# Designing a minibinder for a CopZ zinc binding domain-containing protein

How does a small protein grip a surface where a few hydrophobic side chains lie among charges, polar groups and exposed backbone? Water already suits those polar groups, so a binder that covers them has to offer partners in return. This is the problem posed by a site on a CopZ zinc binding domain-containing protein from Gammaproteobacteria.

Target sequence: MSNCCGGSKKIDKKAMCPECQGEYKLVLLDTLLHQLASPHNQSIKEQSFYFCSSPECNIVYFGSAGDCYNVEQVRSPVGQKQTVASRLICYCFDISVQAASDDLNKNGASEIKEFVKAQTQAKRCACEIRNPSGKCCLVDFPN

Starting binder: SELMEFFLEILKRKGIEPTEEQIEKYQEDGNELVRIAKYFENKSRKEQIKRAKLYFKYPLGFNVSEKDLSKFVDILLKQ

Every structure here is a computer model, and every effect on binding is predicted from those models rather than measured.

The binder meets the target with helix 2, helix 3 and the following loop. Each variant is made from, and compared with, the best design so far, called the baseline.

## L33T

Problem: What happens when the binder's Leu33, in helix 2, becomes threonine?

Solution: L33T is predicted to be harmless, with no clear gain, so the baseline stays. Leucine rests against target His34, which the shorter threonine only grazes. Binder Tyr39 also stops packing against target Asn41, but neither loss appears costly.

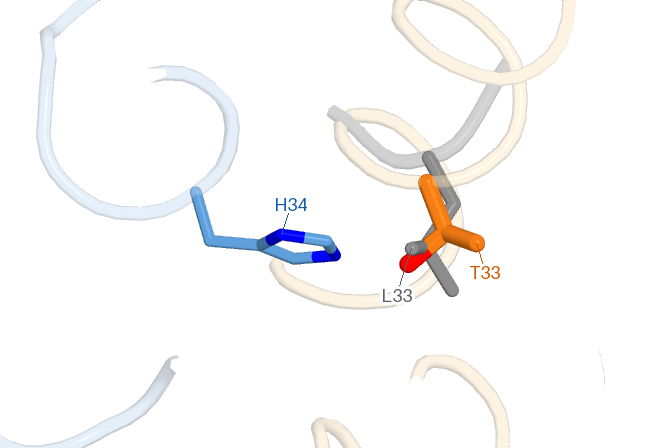
L33T beside target His34, with the old side chain gray, the new one orange and target residues blue. These views use one predicted model apiece and draw its polar contacts as dashes; the text counts only contacts that most of the models share.

## Y39T, L60N and G61V

Problem: How does Y39T in helix 2 fare with the loop mutations L60N and G61V?

Solution: The combination is predicted to be harmful. Binder Tyr39 lies against target Leu33, Asn41, Gln42 and Ile44 and hydrogen-bonds to the backbone from Asn41 to Ile44, while the two loop residues make little contact. Threonine probably lacks that reach, although the variant cannot be placed reliably on the target.

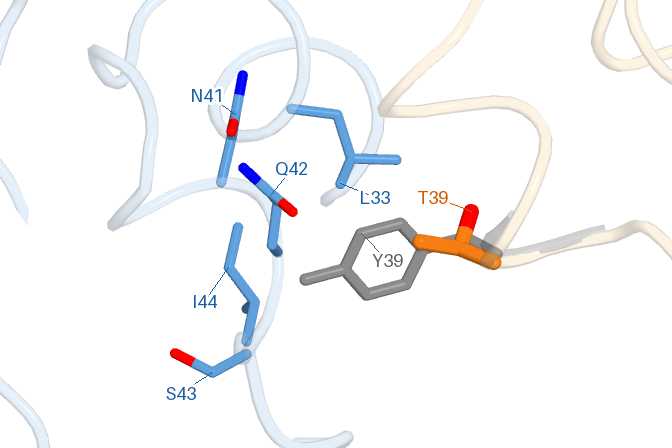
Y39T overlaid on the baseline's pose, with target Leu33 and Asn41 to Ile44.

## E32L and Y39A

Problem: What if helix 2 becomes less polar through E32L and Y39A?

Solution: This pair is predicted to be harmful. Binder Glu32 hydrogen-bonds to target Asn41 and leans on target Arg75. Neither new side chain can form hydrogen bonds, which may explain why no dependable binding arrangement emerges.

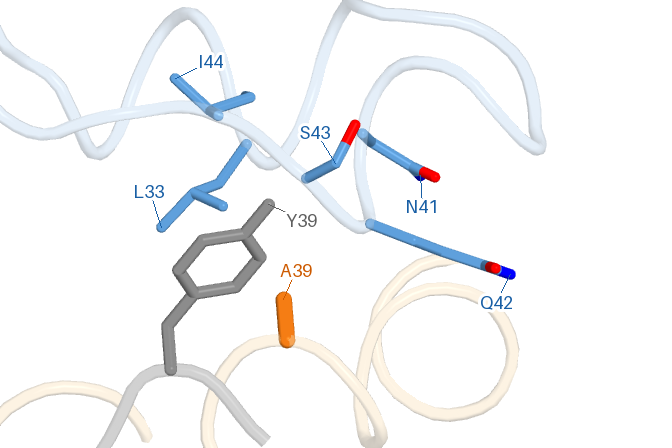
Y39A with target Leu33 and Asn41 to Ile44.

## D29L, Y39A and F62Y

Problem: What comes of joining D29L and Y39A in helix 2 to F62Y in the loop?

Solution: A harmful effect is predicted. Leucine cannot keep binder Asp29's salt bridge to target Arg75, and alanine removes the tyrosine ring; binder Phe62 has no lasting contact to lose. The variant's placement is uncertain, leaving its new contacts unknown.

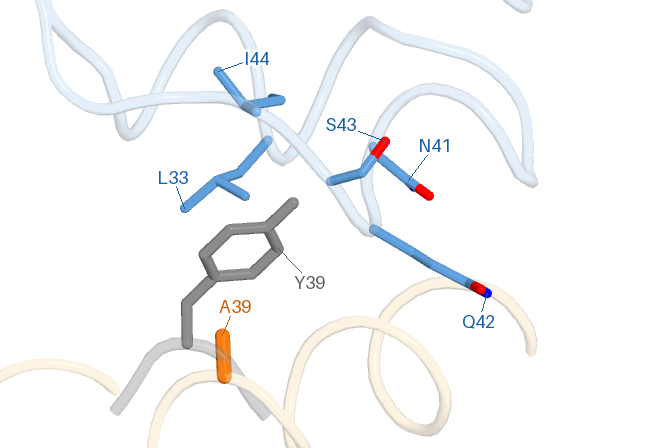
Y39A facing target Leu33 and Asn41 to Ile44.

## K25H, Y39N and N63E

Problem: How do K25H and Y39N in helix 2 combine with N63E in the loop?

Solution: They are predicted to be harmful. Binder Lys25 has no stable partner and Asn63 only brushes target Lys123, so suspicion falls on Y39N. Asparagine can hydrogen-bond but lacks tyrosine's length and broad face. The modelled complex is too uncertain to confirm this.

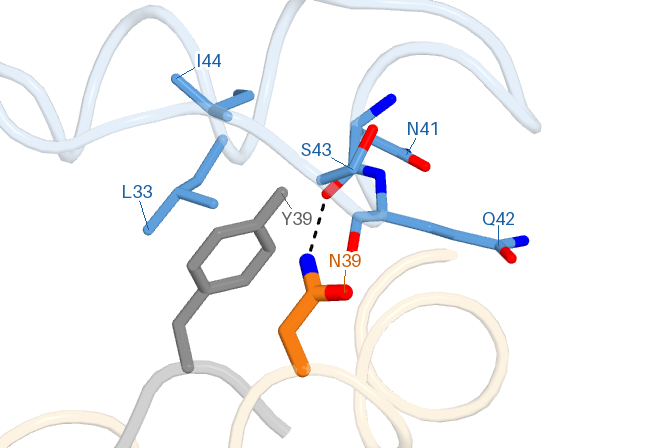
Y39N with target Leu33 and Asn41 to Ile44.

## E32H

Problem: What does histidine do in place of the binder's Glu32?

Solution: E32H is predicted to be very helpful and becomes the baseline. The hydrogen bond to target Asn41 gives way to bonds with the backbone of target Leu33 and His34, and the ring nestles against target His34 and Arg75. Packing and hydrogen bonding together apparently outweigh binder Tyr39's lost packing against target Gln42.

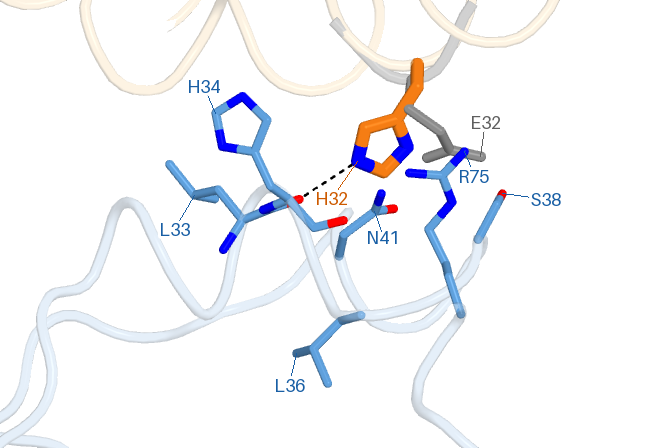
E32H among target Leu33, His34, Asn41 and Arg75.

## L33I, Y39A and R51D

Problem: What follows from L33I and Y39A, plus R51D in helix 3?

Solution: The set is predicted to be very harmful. Binder Leu33 has little contact to lose, but the tyrosine ring disappears, and Arg51's salt bridge to target Asp30 is exchanged for probable repulsion. No trustworthy complex results.

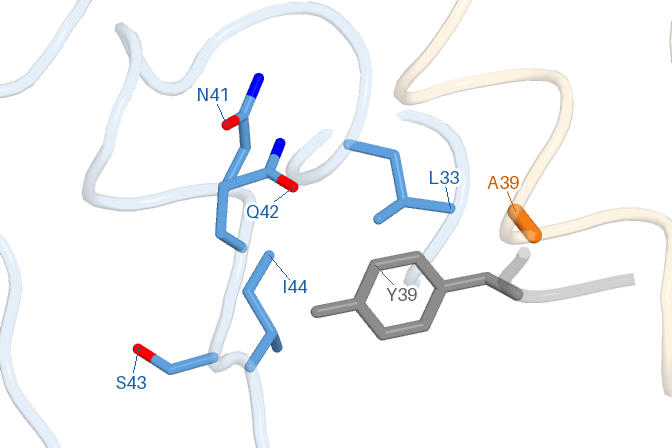
Y39A overlaid on the baseline's pose, with target Leu33 and Asn41 to Ile44.

## H32E, Y39K and L54Y

Problem: How does the binder take H32E and Y39K with L54Y in helix 3?

Solution: These mutations are predicted to be very harmful. They remove the rings that bond to target backbone and enlarge binder Leu54, which sits against target Glu128 and Ile129. With the variant's position unresolved, the blame cannot be divided.

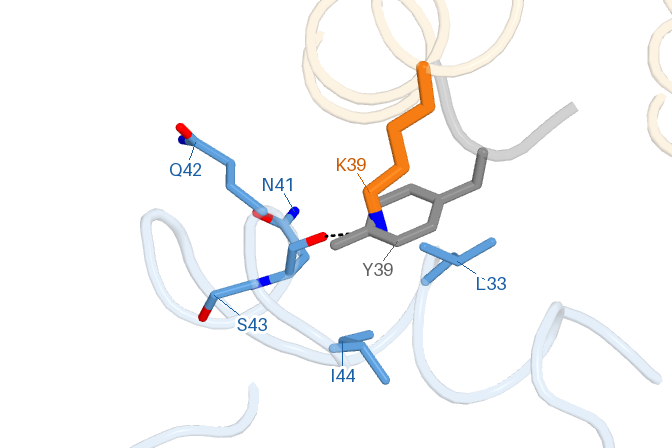
Y39K with target Leu33 and Asn41 to Ile44.

## R35G and Y55H

Problem: What is the effect of R35G in helix 2 with Y55H in helix 3?

Solution: The pair is predicted to be harmful. Like tyrosine, binder His55 hydrogen-bonds to target Asp30 and contacts Asp30 and His34. Binder Arg35 only skims target Ser38 and Gln42, yet nearby Ile36 loses target His34 and Asn41, and binder Lys38 loses its bond to the target's Gln42 backbone. Flexible glycine may be loosening helix 2.

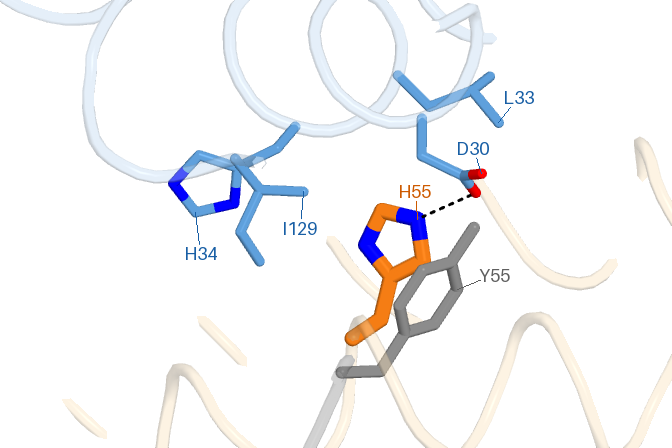
Y55H with target Asp30, Leu33, His34 and Ile129.

## P59Q

Problem: What if the binder's loop residue Pro59 becomes glutamine?

Solution: P59Q is predicted to be harmful. Either residue just grazes target Arg130, and packing elsewhere increases, so the contacts do not explain the result. Proline's rigidity may help shape the loop.

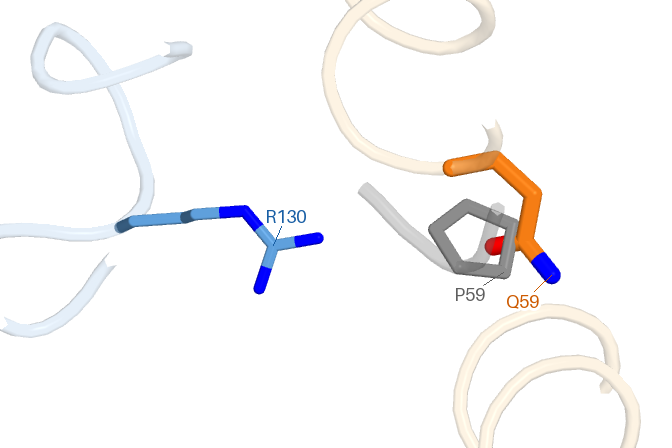
P59Q beside target Arg130.

## H32E and Y58R

Problem: How does H32E fare alongside the loop mutation Y58R?

Solution: Together they are predicted to be helpful, and both enter the baseline. Binder Glu32 regains target Asn41. Binder Tyr58's contacts with target His34, Arg75, Ile129 and Arg130 give way to an arginine that hydrogen-bonds to His34 but lies near the likewise positive Arg75. These contacts hardly explain the gain. Still, only Y58R now differs from the starting design, so it accounts for the advantage over that sequence.

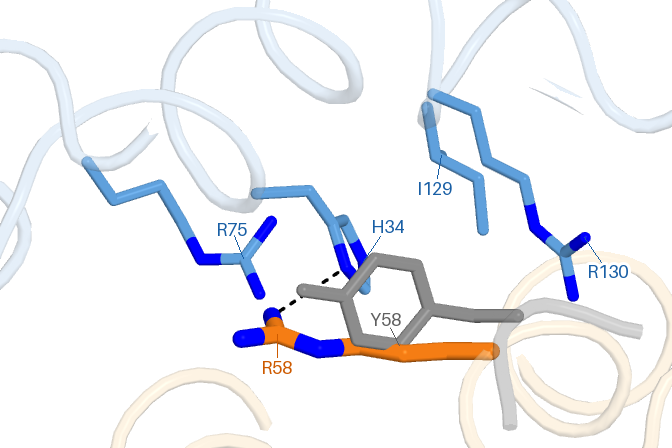
Y58R with target His34, Arg75, Ile129 and Arg130.

## D29T, E32H and Y39V

Problem: What happens when helix 2 takes D29T, E32H and Y39V?

Solution: The variant is predicted to be very harmful. Binder Asp29 has no steady partner in this baseline, whereas Glu32 and Tyr39 both engage target Asn41. Valine's side chain cannot replace tyrosine's hydrogen bonds, one plausible reason that no convincing fit appears.

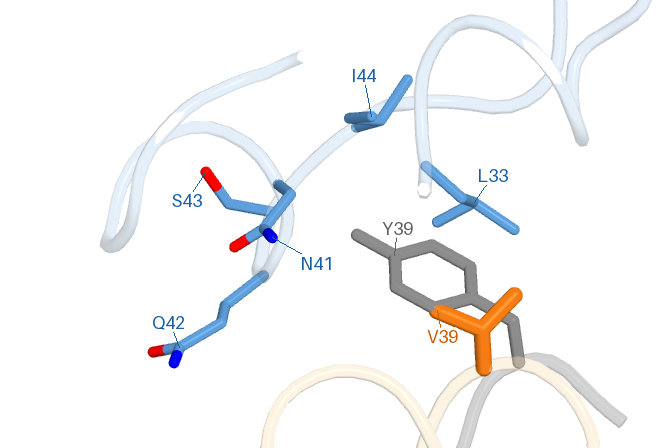
Y39V with target Leu33 and Asn41 to Ile44.

## E32H with Arg58 present

Problem: What does E32H alone do now that the binder carries Arg58?

Solution: Here it is predicted to be harmful. Histidine again reaches the backbone of target Leu33 and His34, and also bonds to Asn41 and Arg75. However, binder Leu54 and Tyr55 lose their hold on target Asp30. A closer fit along helix 2 may come at the expense of helix 3, so a mutation's value depends on the surrounding sequence.

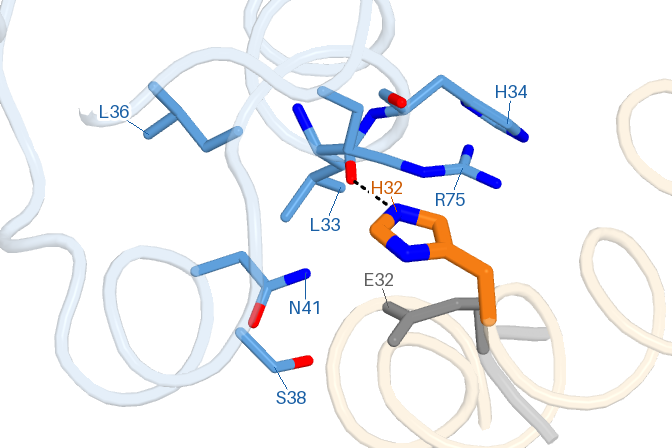
E32H with target Leu33, His34, Asn41 and Arg75.

## E32H and R35G

Problem: What if R35G accompanies E32H?

Solution: This pairing is predicted to be very harmful. Binder His32 bonds to target Asn41 and the Leu33 backbone, but binder Lys57 and Arg58 lose hydrogen bonds to the target's Cys125 backbone and His34, respectively. The drop exceeds that for E32H alone, implicating glycine, perhaps through a less stable helix.

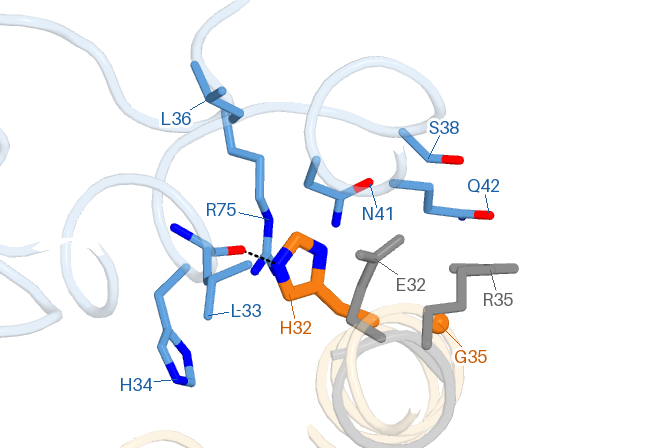
E32H and R35G with target Leu33, His34, Ser38, Asn41, Gln42 and Arg75.

## R51Q

Problem: What does neutral glutamine do in place of the binder's Arg51?

Solution: R51Q is predicted to be very harmful. The salt bridge to target Asp30 turns into hydrogen bonds with Asp30 and His34, and the binder shifts. New salt bridges reach target Asp94 and Arg130, but binder Tyr39 loses its bonds to the backbone of target Asn41, Ser43 and Ile44. The new charge pairs seem poor compensation.

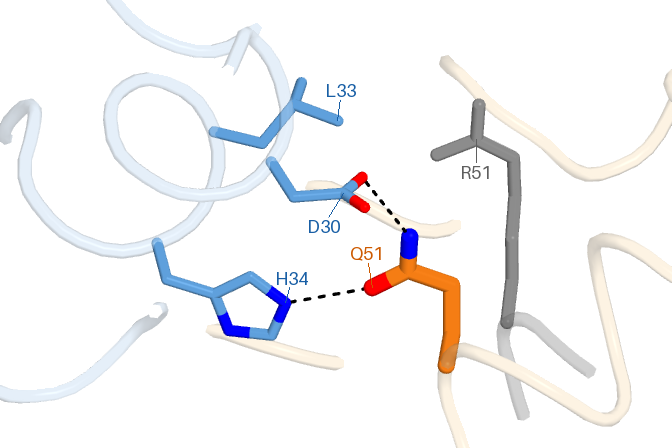
R51Q with target Asp30, Leu33 and His34.

## L54K, Y55F and G61N

Problem: How do L54K and Y55F in helix 3 work with G61N in the loop?

Solution: The predicted effect is harmful. Binder Lys54 adds salt bridges to target Asp30 and Glu128, and Asn61 bonds to the target's Arg124 backbone. Meanwhile, binder Phe55 lacks the hydroxyl that bonds to Asp30, and Lys57 releases target Cys125. Those losses, or the cost of stripping water from lysine, may outweigh the additions.

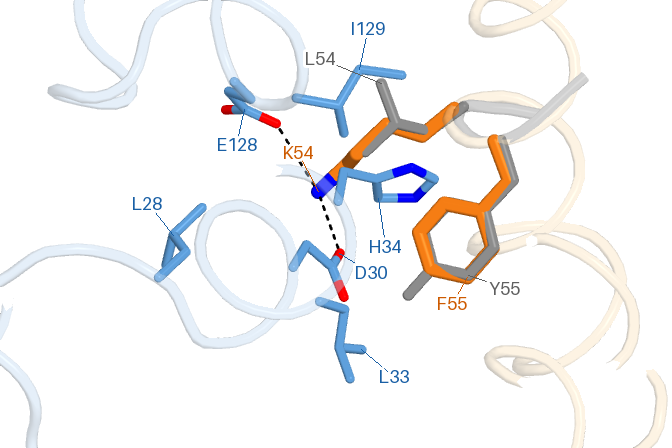
L54K and Y55F with target Asp30, His34, Glu128 and Ile129.

## Y39V, Y55H and R58Y

Problem: What results from combining Y39V, Y55H and R58Y across the interface?

Solution: They are predicted to be very harmful. The binder gives up Tyr39 and alters both Tyr55 and Arg58, partners of target His34. Its placement becomes unreliable. Since earlier baselines accommodate Tyr58, and His55 can preserve tyrosine's contacts, Y39V is the likeliest cause.

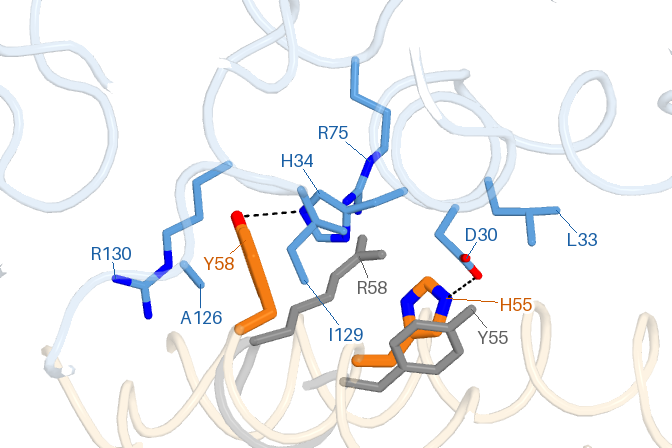
R58Y and Y55H with target Asp30, His34, Arg75, Ile129 and Arg130.

## E32H, R51Q and S70D

Problem: What happens when E32H and R51Q arrive together, with S70D in helix 4?

Solution: The combination is predicted to be helpful and becomes the baseline. The binder shifts, with His32 bonding to target Arg75 and the backbone of Leu33 and His34, and binder Gln51 bonding to target Asp30 and His34. Binder Asp29 pairs with Arg75, and Arg35 bonds to target Ser38 and Gln42, although Leu54's packing and Tyr55's hydrogen bond to Asp30 are lost.

Unlike with R51Q alone, binder Tyr39 keeps its bonds to target backbone. His32 and Gln51, each unfavorable singly in this background, may therefore suit each other. Binder position 70 has no steady contact before or after, but an indirect contribution cannot be excluded.

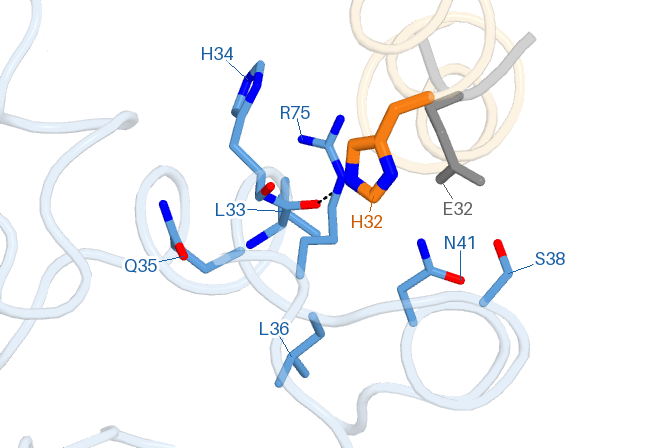
E32H amid target Leu33, His34, Gln35, Asn41 and Arg75.

## H32A, K38H and Q51Y

Problem: How do H32A and K38H in helix 2 fare with Q51Y in helix 3?

Solution: They are predicted to be very harmful, and the baseline stands. Each replaces a hydrogen-bonding residue, including binder Lys38, which holds target Gln42. Alanine cannot reproduce histidine's bonds, and the new rings may fit poorly, but the complex is too uncertain to separate these effects.

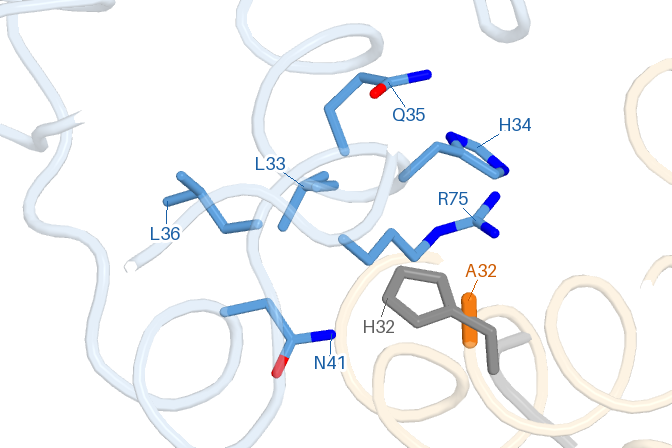
H32A with target Leu33, His34, Gln35, Asn41 and Arg75.

## What does this target want from a binder?

The best design carries E32H, R51Q, Y58R and S70D. It is predicted to be far better than the start, with a confidently modelled interface.

Final sequence: SELMEFFLEILKRKGIEPTEEQIEKYQEDGNHLVRIAKYFENKSRKEQIKQAKLYFKRPLGFNVSEKDLDKFVDILLKQ

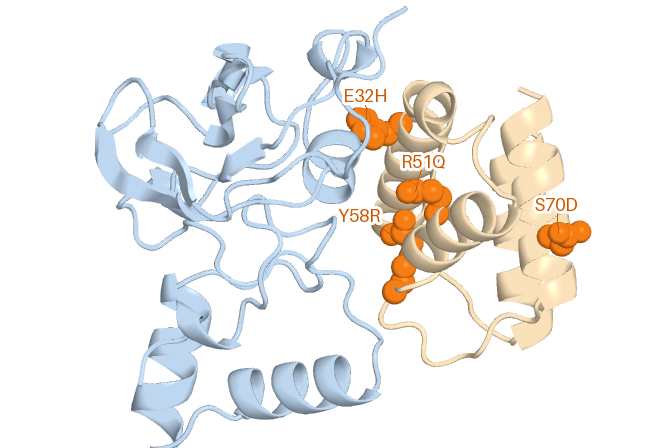
The final complex, with the target pale blue, the binder pale orange and side chains that differ from the start as orange spheres.

The predictions favor keeping binder Tyr39, whose ring meets target Leu33 and Ile44 while the residue bonds to exposed backbone. Every variant replacing it fares worse, though each carries other mutations too. Along the same helix, the favored design sets hydrophobic Ile36 against target Leu33 and His34, Asp29 opposite target Arg75, and long polar Arg35 and Lys38 beside target Gln42.

Binder positions 32 and 51 call for hydrogen-bonding side chains chosen together. With Arg58 in the loop, the predictions favor glutamate alongside Arg51 or, better still, histidine alongside Gln51 and Asp70. The best design also keeps Leu54 against target Ile129, with Lys50 and Lys57 pairing with target Asp30 and Glu128.

The predictions argue against glycine at binder position 35, glutamine in place of Pro59, and gaining salt bridges while giving up Tyr39's hydrogen bonds to the target's backbone.